User: The target is ribosomal protein L7Ae from Bacillaceae: MGKYLNLIGLAYRARKVSLGEDSILQDIRSRKATLVLIANDASGNTRKRLTDKCNSYDIPYRIVGSRQELSHALGKEDRVAVSVKDEGFAKKLMQLIND

The starting binder is a nanobody: QVQLQESGGGLVQAGGSLRLSCAASGGTISRYNMAWFRQAPGKAREFAAGIERFFDITDYEDSVKGRFTISRDNAKNTMYLQMNSLKPEDTAVYYCAADSNGNLRFAENEDEFPYWGKGTQVTVSS

A model of the two together, with the target as the first chain:
């Protein structure tokens, strides 16, 4: 239930994530993003911008959790999405989310 | 676009093993989610095993879990299904399938796969 959220927190402390839409889009364009997580309650515009960019640059994404859950895991406020910049963290997150 | 060709089917005694191959042309398999489906006589085609394209995460239908192993060799542009401890219930035509729309959850529904091989027969005798 919250296992992937704990791992997001760990990835953040390891400096392997980016926050904020502009930074996430930059990570996608530069292909530094290995996985993008988007909250279920993200606005339609935010979801479309991020998923369109992910698809254009062949970056995996998952729509999962809530803004509240992602923000809490990061120790932040008002976070709707996260870019993961490490393949090891990204694979483990995908496994936890899919299972 | 991508064309898929299965091989390695045949007749095998219960308890035996087979390795199926799915060779791809006109496309690079590392860009596709890949799966094996099977269709027993008189039954619907069903998911058996899959491998997703970003991290090679695998999934298996419960009845084959622990006995079947899906893998791929990107250098040979070929996916494999190693089938061990075969049972008569494994008798089916086995199809490989590919899907390039890889940002969805790993799909077990055949409707998500636009590219298919012609199938290879596996017959397990008692």
């Amino acid at each position: 239930m919250g296992k992937y959220l704990n791992l997001i927190g760990l990835a953040y402390r390891a400096r392997k994530v980016s926050l904020g839409e502009d930074s996430i889009l930059q990570d996608i364009r530069s292909r530094k993003a290995t996985l993008v997580l988007i909250a279920n309650d993200a606005s339609g515009n935010t979801r479309k911008r991020l998923t369109d960019k992910c698809n254009s640059y062949d970056i995996p994404y998952r729509i999962v959790g809530s803004r509240q859950e992602l923000s809490h895991a990061l120790g932040k406020e008002d976070r709707v999405a996260v870019s993961v910049k490490d393949e090891g963290f990204a694979k483990k997150l995908m496994q936890l989310i899919n299972d | 676009q991508v064309q898929l060709q299965e091989s390695g089917g045949g007749l095998v005694q219960a308890g035996g093993s087979l390795r199926l191959s799915c060779a791809a042309s006109g496309g690079t398999i590392s860009r596709y989610n890949m799966a094996w489906f099977r269709q027993a006589p008189g039954k619907a085609r069903e998911f058996a095993a899959g491998i997703e394209r970003f991290f090679d995460i695998t999934d298996y239908e419960d009845s084959v879990k622990g006995r079947f192993t899906i893998s791929r060799d990107n250098a040979k542009n070929t996916m494999y299904l190693q089938m061990n401890s075969l049972k008569p219930e494994d008798t089916a035509v086995y199809y490989c399938a590919a899907d390039s729309n890889g940002n969805l959850r790993f799909a077990e529904n055949e409707d998500e796969f636009p590219y298919w091989g012609k199938g290879t027969q596996v017959t397990v005798s008692s």

Where does it sit?

Expert: Its CDR2 and CDR3 cover the target's loop and strand at D58–R62 and helix at A90–N98. Numbering is sequential along each chain, not by an antibody scheme. All structures and outcomes here are computed, not measured.

User: I'll name binder residues first, then their target contacts. The first trial pairs F54W with L104F. F54 rests on D58, I59 and P60; L104 grazes R62. Would the complex be more or less stable?

Expert: Less stable, by prediction. W54 keeps I59 and P60 but loses D58, while F104 still grazes R62. The larger indole may fit poorly. The starting design remains the template, meaning the best so far.

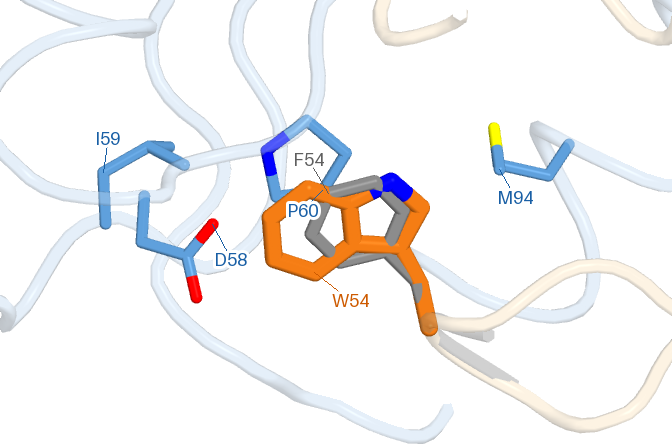
F54W beside target D58, I59, P60 and M94, with the old side chain gray, the new orange and target residues blue. Here and below, any dashes link polar atoms that lie close in one sampled model; the text follows the consensus of the predictions, so the two can differ.

User: What about F54Y with F55I, where F55 lies against P60, A90, K91 and M94: help, hindrance or neither?

Expert: A large predicted hindrance, leaving no reliable pose. Isoleucine may cover that mostly nonpolar patch poorly, though neither mutation is isolated.

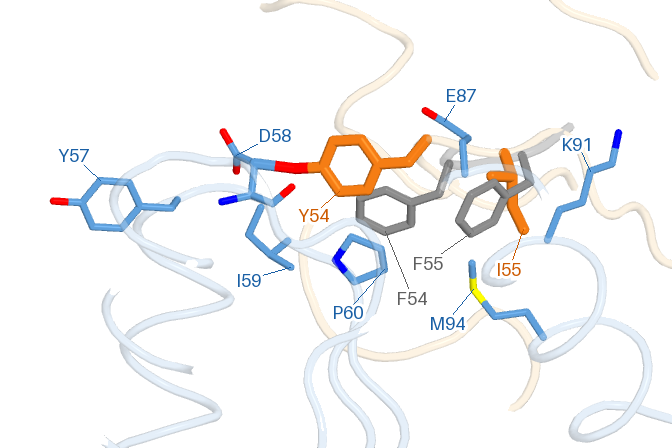
F54Y and F55I near target D58, P60, K91 and M94.

User: After L104F alone, at the fringe of target R62, is binding more or less avid?

Expert: Apparently neither; predicted binding looks unchanged. F104 stays peripheral, although binder R105 loses target N98. That points to F54W as the first trial's problem. The template stays.

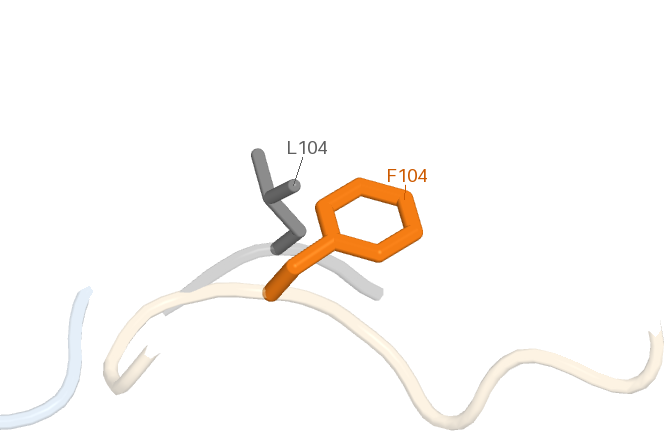
L104F, with no target residue close enough to draw.

User: Next come F55A and N103Y. F55 covers the P60–M94 patch; N103 hydrogen-bonds to N55 and the I59 and Y61 backbones. More stable or less?

Expert: Far less stable in the model, with no dependable placement. Removing a ring and crowding a polar site could each be responsible.

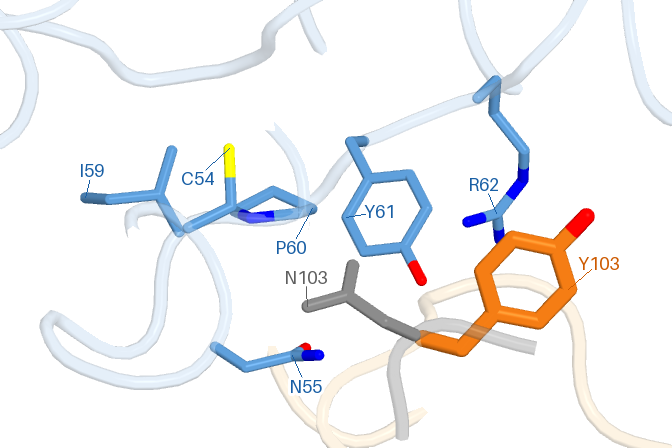
N103Y laid onto the earlier pose, near target N55, I59 and Y61.

User: And your verdict on G102L? The glycine has no steady contact.

Expert: A large predicted help, making this the template. The pose shifts: L102 meets target N55, D58 and Y61 and forms a backbone hydrogen bond with Y61. Binder L104 also bonds to that backbone and reaches P60 and M94. The added burial probably outweighs the contacts that binder F54 and N103 lose.

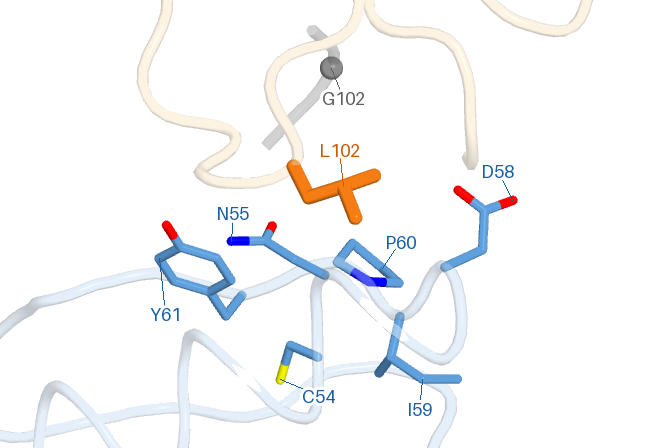
G102L beside target N55, D58 and Y61.

User: Now take L102H, N103Y, R105E and F106L. L102 and N103 touch Y61, R105 touches R62, and F106 touches N98. Does it bind more avidly or less?

Expert: Much less avidly, the prediction suggests. H102 hydrogen-bonds to N55 and D58, Y103 spans Y61 to I63, E105 keeps R62, and L106 loses N98. New polar bonds may not repay lost hydrophobic packing, but the four effects are inseparable.

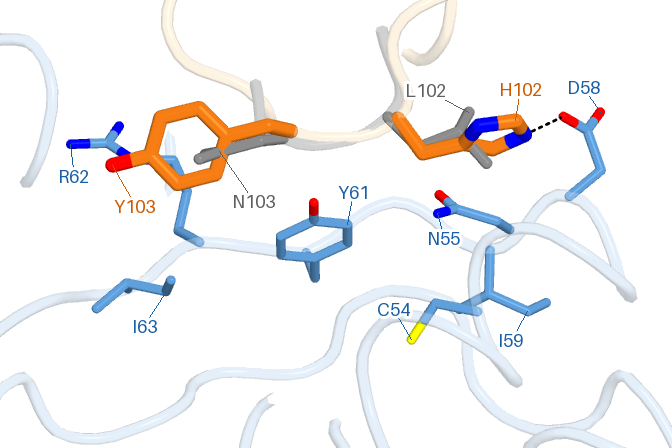
L102H and N103Y near target N55, D58, Y61 and I63.

User: L104 contacts P60, Y61 and M94, and R105 leans on R62. What would L104R with R105G do to stability?

Expert: It is expected to fall sharply. Both new residues merely brush R62, and binder L102 loses target N55 and Y61. A charge may be unwelcome on the nonpolar patch, or glycine may loosen the loop.

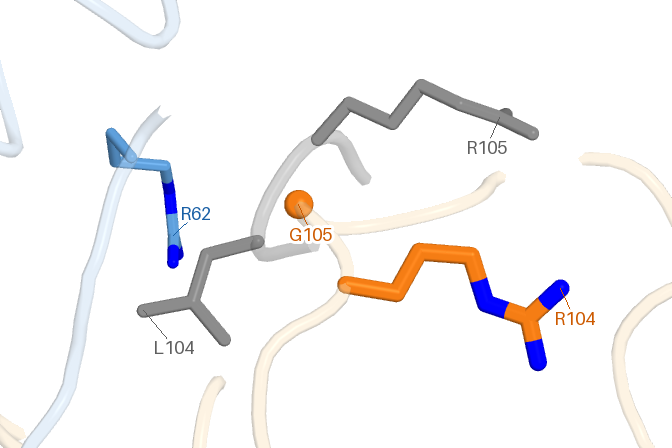
L104R and R105G near target R62, with the old binder laid onto the new pose.

User: Does F55Y help or hinder? The ring currently touches P60, E87, A90, K91 and M94.

Expert: It hinders predicted binding. Y55 hydrogen-bonds to the T34 backbone but gives up P60 and E87, seemingly a poor exchange in this template.

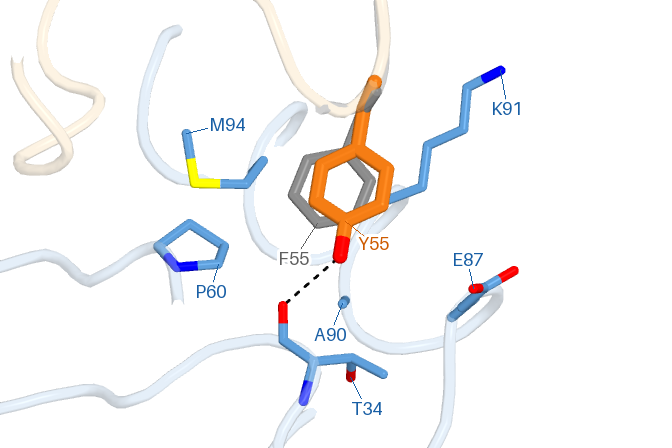
F55Y among target T34, P60, E87 and M94.

User: And F55K, on that same patch: more avid or less?

Expert: Far less, by computation, and no pose is trustworthy. A flexible, charged chain probably cannot replace a flat hydrophobic ring, especially beside target K91.

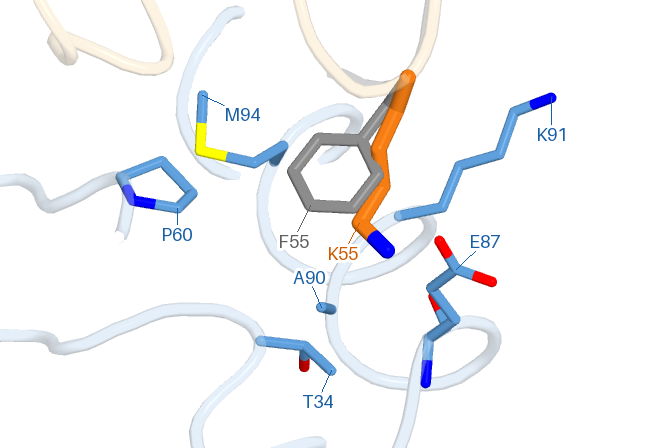
F55K laid onto the earlier pose, near target P60, K91 and M94.

User: F54 now touches only P60, while I57 touches K91, M94 and Q95. With F54S and I57V, is the complex more or less stable?

Expert: More stable, as modelled, so both enter the template. S54 keeps P60, and V57 keeps M94 and Q95. Binder F55 gains target L35, and binder T58 and D59 reach target N98. Smaller side chains may let CDR2 settle closer, though neither earns separate credit.

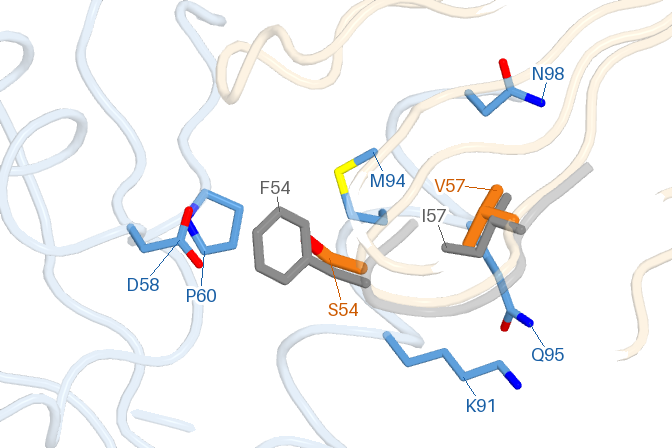
F54S and I57V near target P60, M94 and Q95.

User: How do you judge E52Y with A107K? E52 skims M94, and A107 has no lasting contact.

Expert: A predicted hindrance. Y52 reaches N98, while K107 finds no partner. Binder F55 slides from target L35 and P60 toward T34 and E87, and V57 loses M94, which may weaken the central packing.

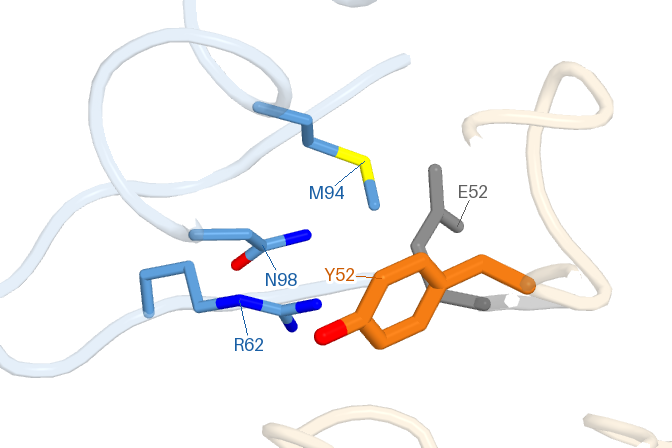
E52Y near target R62, M94 and N98.

User: Consider R53S, F55S, L102Q and F106M. R53 forms a salt bridge with D58, F55 and L102 flank P60, and F106 meets N98. Is binding tighter or looser?

Expert: Much looser, the model suggests, with no credible pose. Removing a charge pair and two hydrophobic anchors together is probably too much.

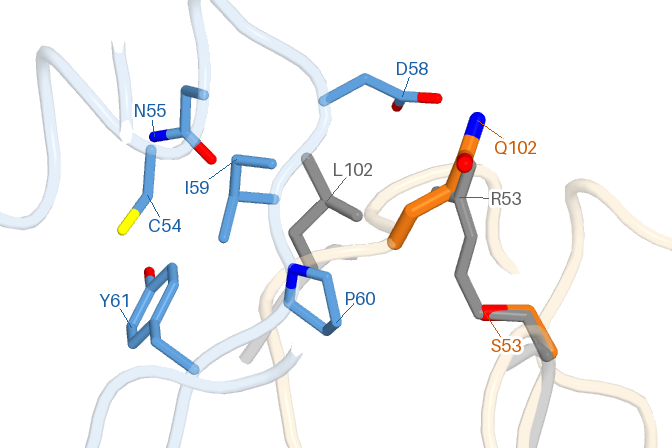
L102Q and R53S laid onto the earlier pose, near target D58, P60 and Y61.

User: Would E52Y alone, replacing that faint M94 contact, make the complex more or less stable?

Expert: Far less stable, by prediction. Y52 again gains N98, while F55 loses L35 and P60 and V57 loses M94. In this template, the added bulk seems to displace its neighbors.

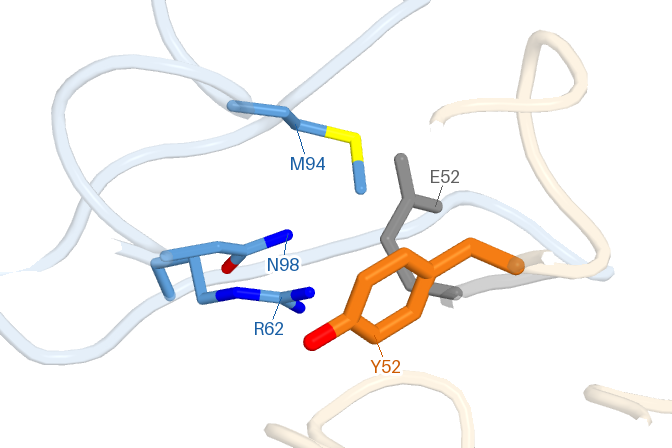
E52Y beside target R62, M94 and N98.

User: The next trial combines S54N, F55E, D59Y and L102V. S54, F55 and L102 surround P60, and D59 touches N98. Help or hindrance?

Expert: A severe predicted hindrance, without a reliable pose. Glutamate on the nonpolar patch is a plausible cause, but the other mutations may contribute.

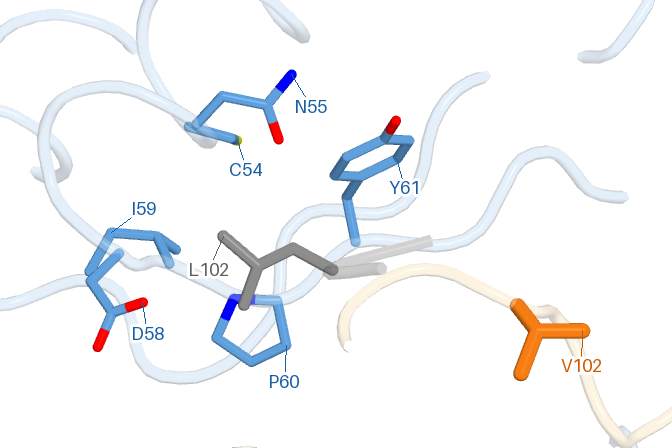
L102V laid onto the earlier pose, near target N55, P60 and Y61.

User: After A107K alone, at a position lacking steady contact, is binding more or less avid?

Expert: Less avid, according to the model. K107 remains unpartnered, F55 loses L35 and P60, and binder T58 loses its bond to target N98. The contacts don't explain how lysine causes this.

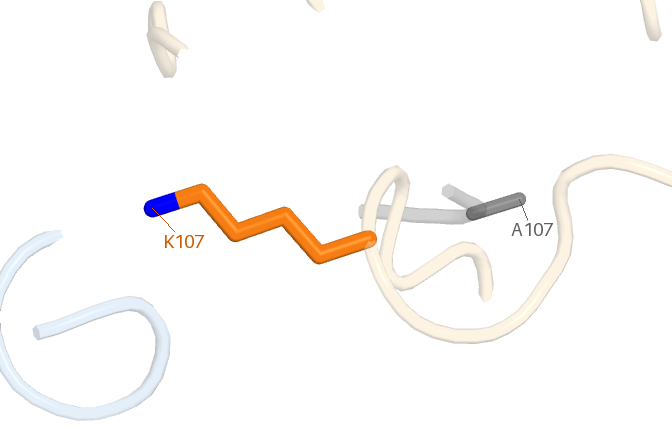
A107K, with the old binder laid onto the new pose and no target residue close enough to draw.

User: What about S54V, D59Y, N103V and R105Y? The old residues touch P60, N98, Y61 and R62, respectively. Does stability rise or fall?

Expert: Computed stability falls steeply, and the placement becomes uncertain. These sites may prefer polar residues, but no single cause can be identified.

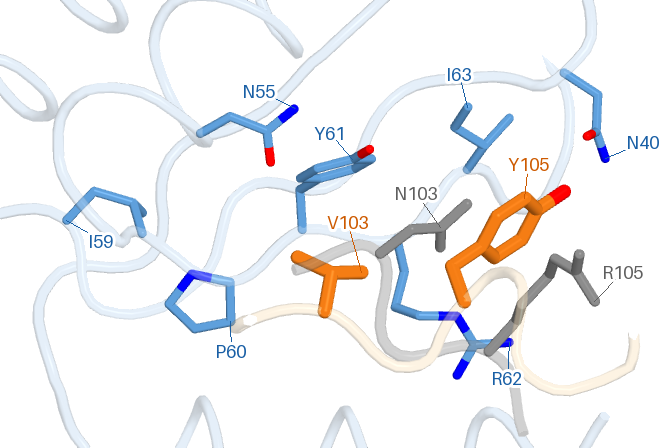
N103V and R105Y near target Y61, R62 and I63.

User: What is your verdict on E52Y, F55Y, N101R and A107K together? E52 skims M94, F55 covers L35, P60 and the helix, N101 grazes Y61, and A107 has no partner.

Expert: A predicted help, and all four join the template. Y52 lies against M94 and N98, Y55 hydrogen-bonds to the T34 backbone, and K107 forms a salt bridge with D99. R101 has no steady contact.

Three of these mutations were unfavorable singly, F55Y on an earlier template. Perhaps Y52 and K107 move the ring at binder position 55 away from target P60, to where tyrosine's hydroxyl can secure it. N101R is never isolated, so its share is unknown.

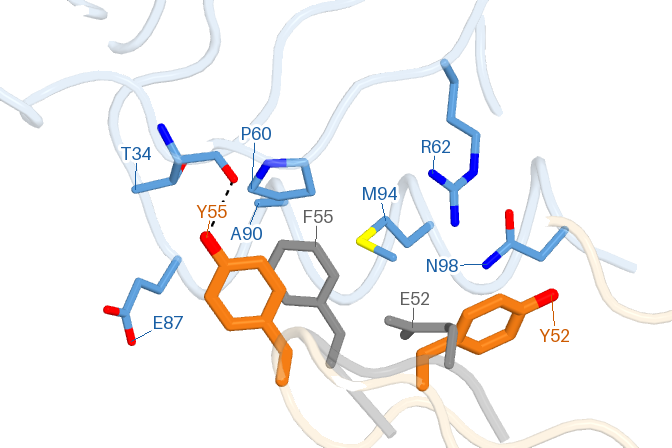
F55Y and E52Y near target T34, E87, M94 and N98.

User: L102 now spans D58 to Y61, and its backbone bonds to Y61 and R62. After L102P, does it bind more or less avidly?

Expert: Less avidly, the prediction indicates. P102 keeps Y61 packing and the R62 bond but loses the rest. Proline has less reach and no backbone NH, which probably explains the losses.

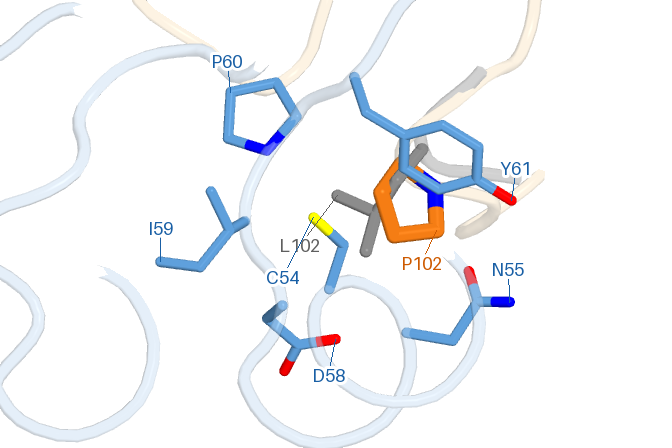
L102P beside target D58, I59, P60 and Y61.

User: Which design is best overall?

Expert: The one carrying E52Y, F54S, F55Y, I57V, N101R, G102L and A107K. Its modelled interface is confident, and it is predicted to bind far better than the start: QVQLQESGGGLVQAGGSLRLSCAASGGTISRYNMAWFRQAPGKAREFAAGIYRSYDVTDYEDSVKGRFTISRDNAKNTMYLQMNSLKPEDTAVYYCAADSRLNLRFKENEDEFPYWGKGTQVTVSS

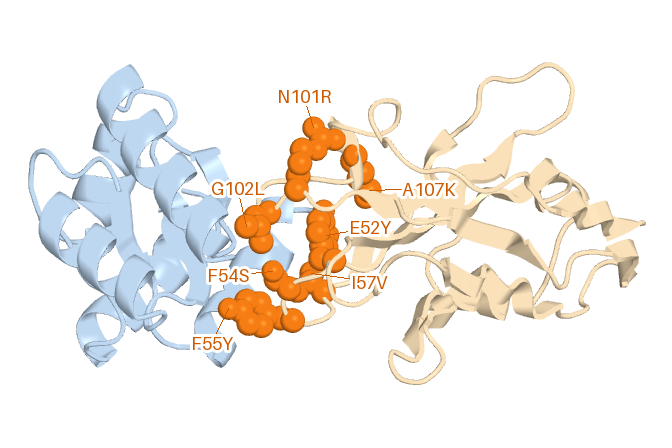
The final complex, with the target pale blue, the binder pale orange and changed side chains as orange spheres.

User: What does this target want from a binder?

Expert: The predictions favor leucine at binder position 102, lying along target D58–Y61 with its backbone free to hydrogen-bond, and an aromatic ring at 55 against target A90, K91 and M94. Around these anchors, they favor the small binder pair S54 and V57, and retain binder L104 beside the strand and R31 and R53 opposite target D58.

Binder Y52, Y55 and K107 are favored only as a group, alongside R101. The predictions argue against charged or small residues at 55, proline at 102, probably tryptophan at 54, and replacing several established contacts at the expense of hydrophobic packing.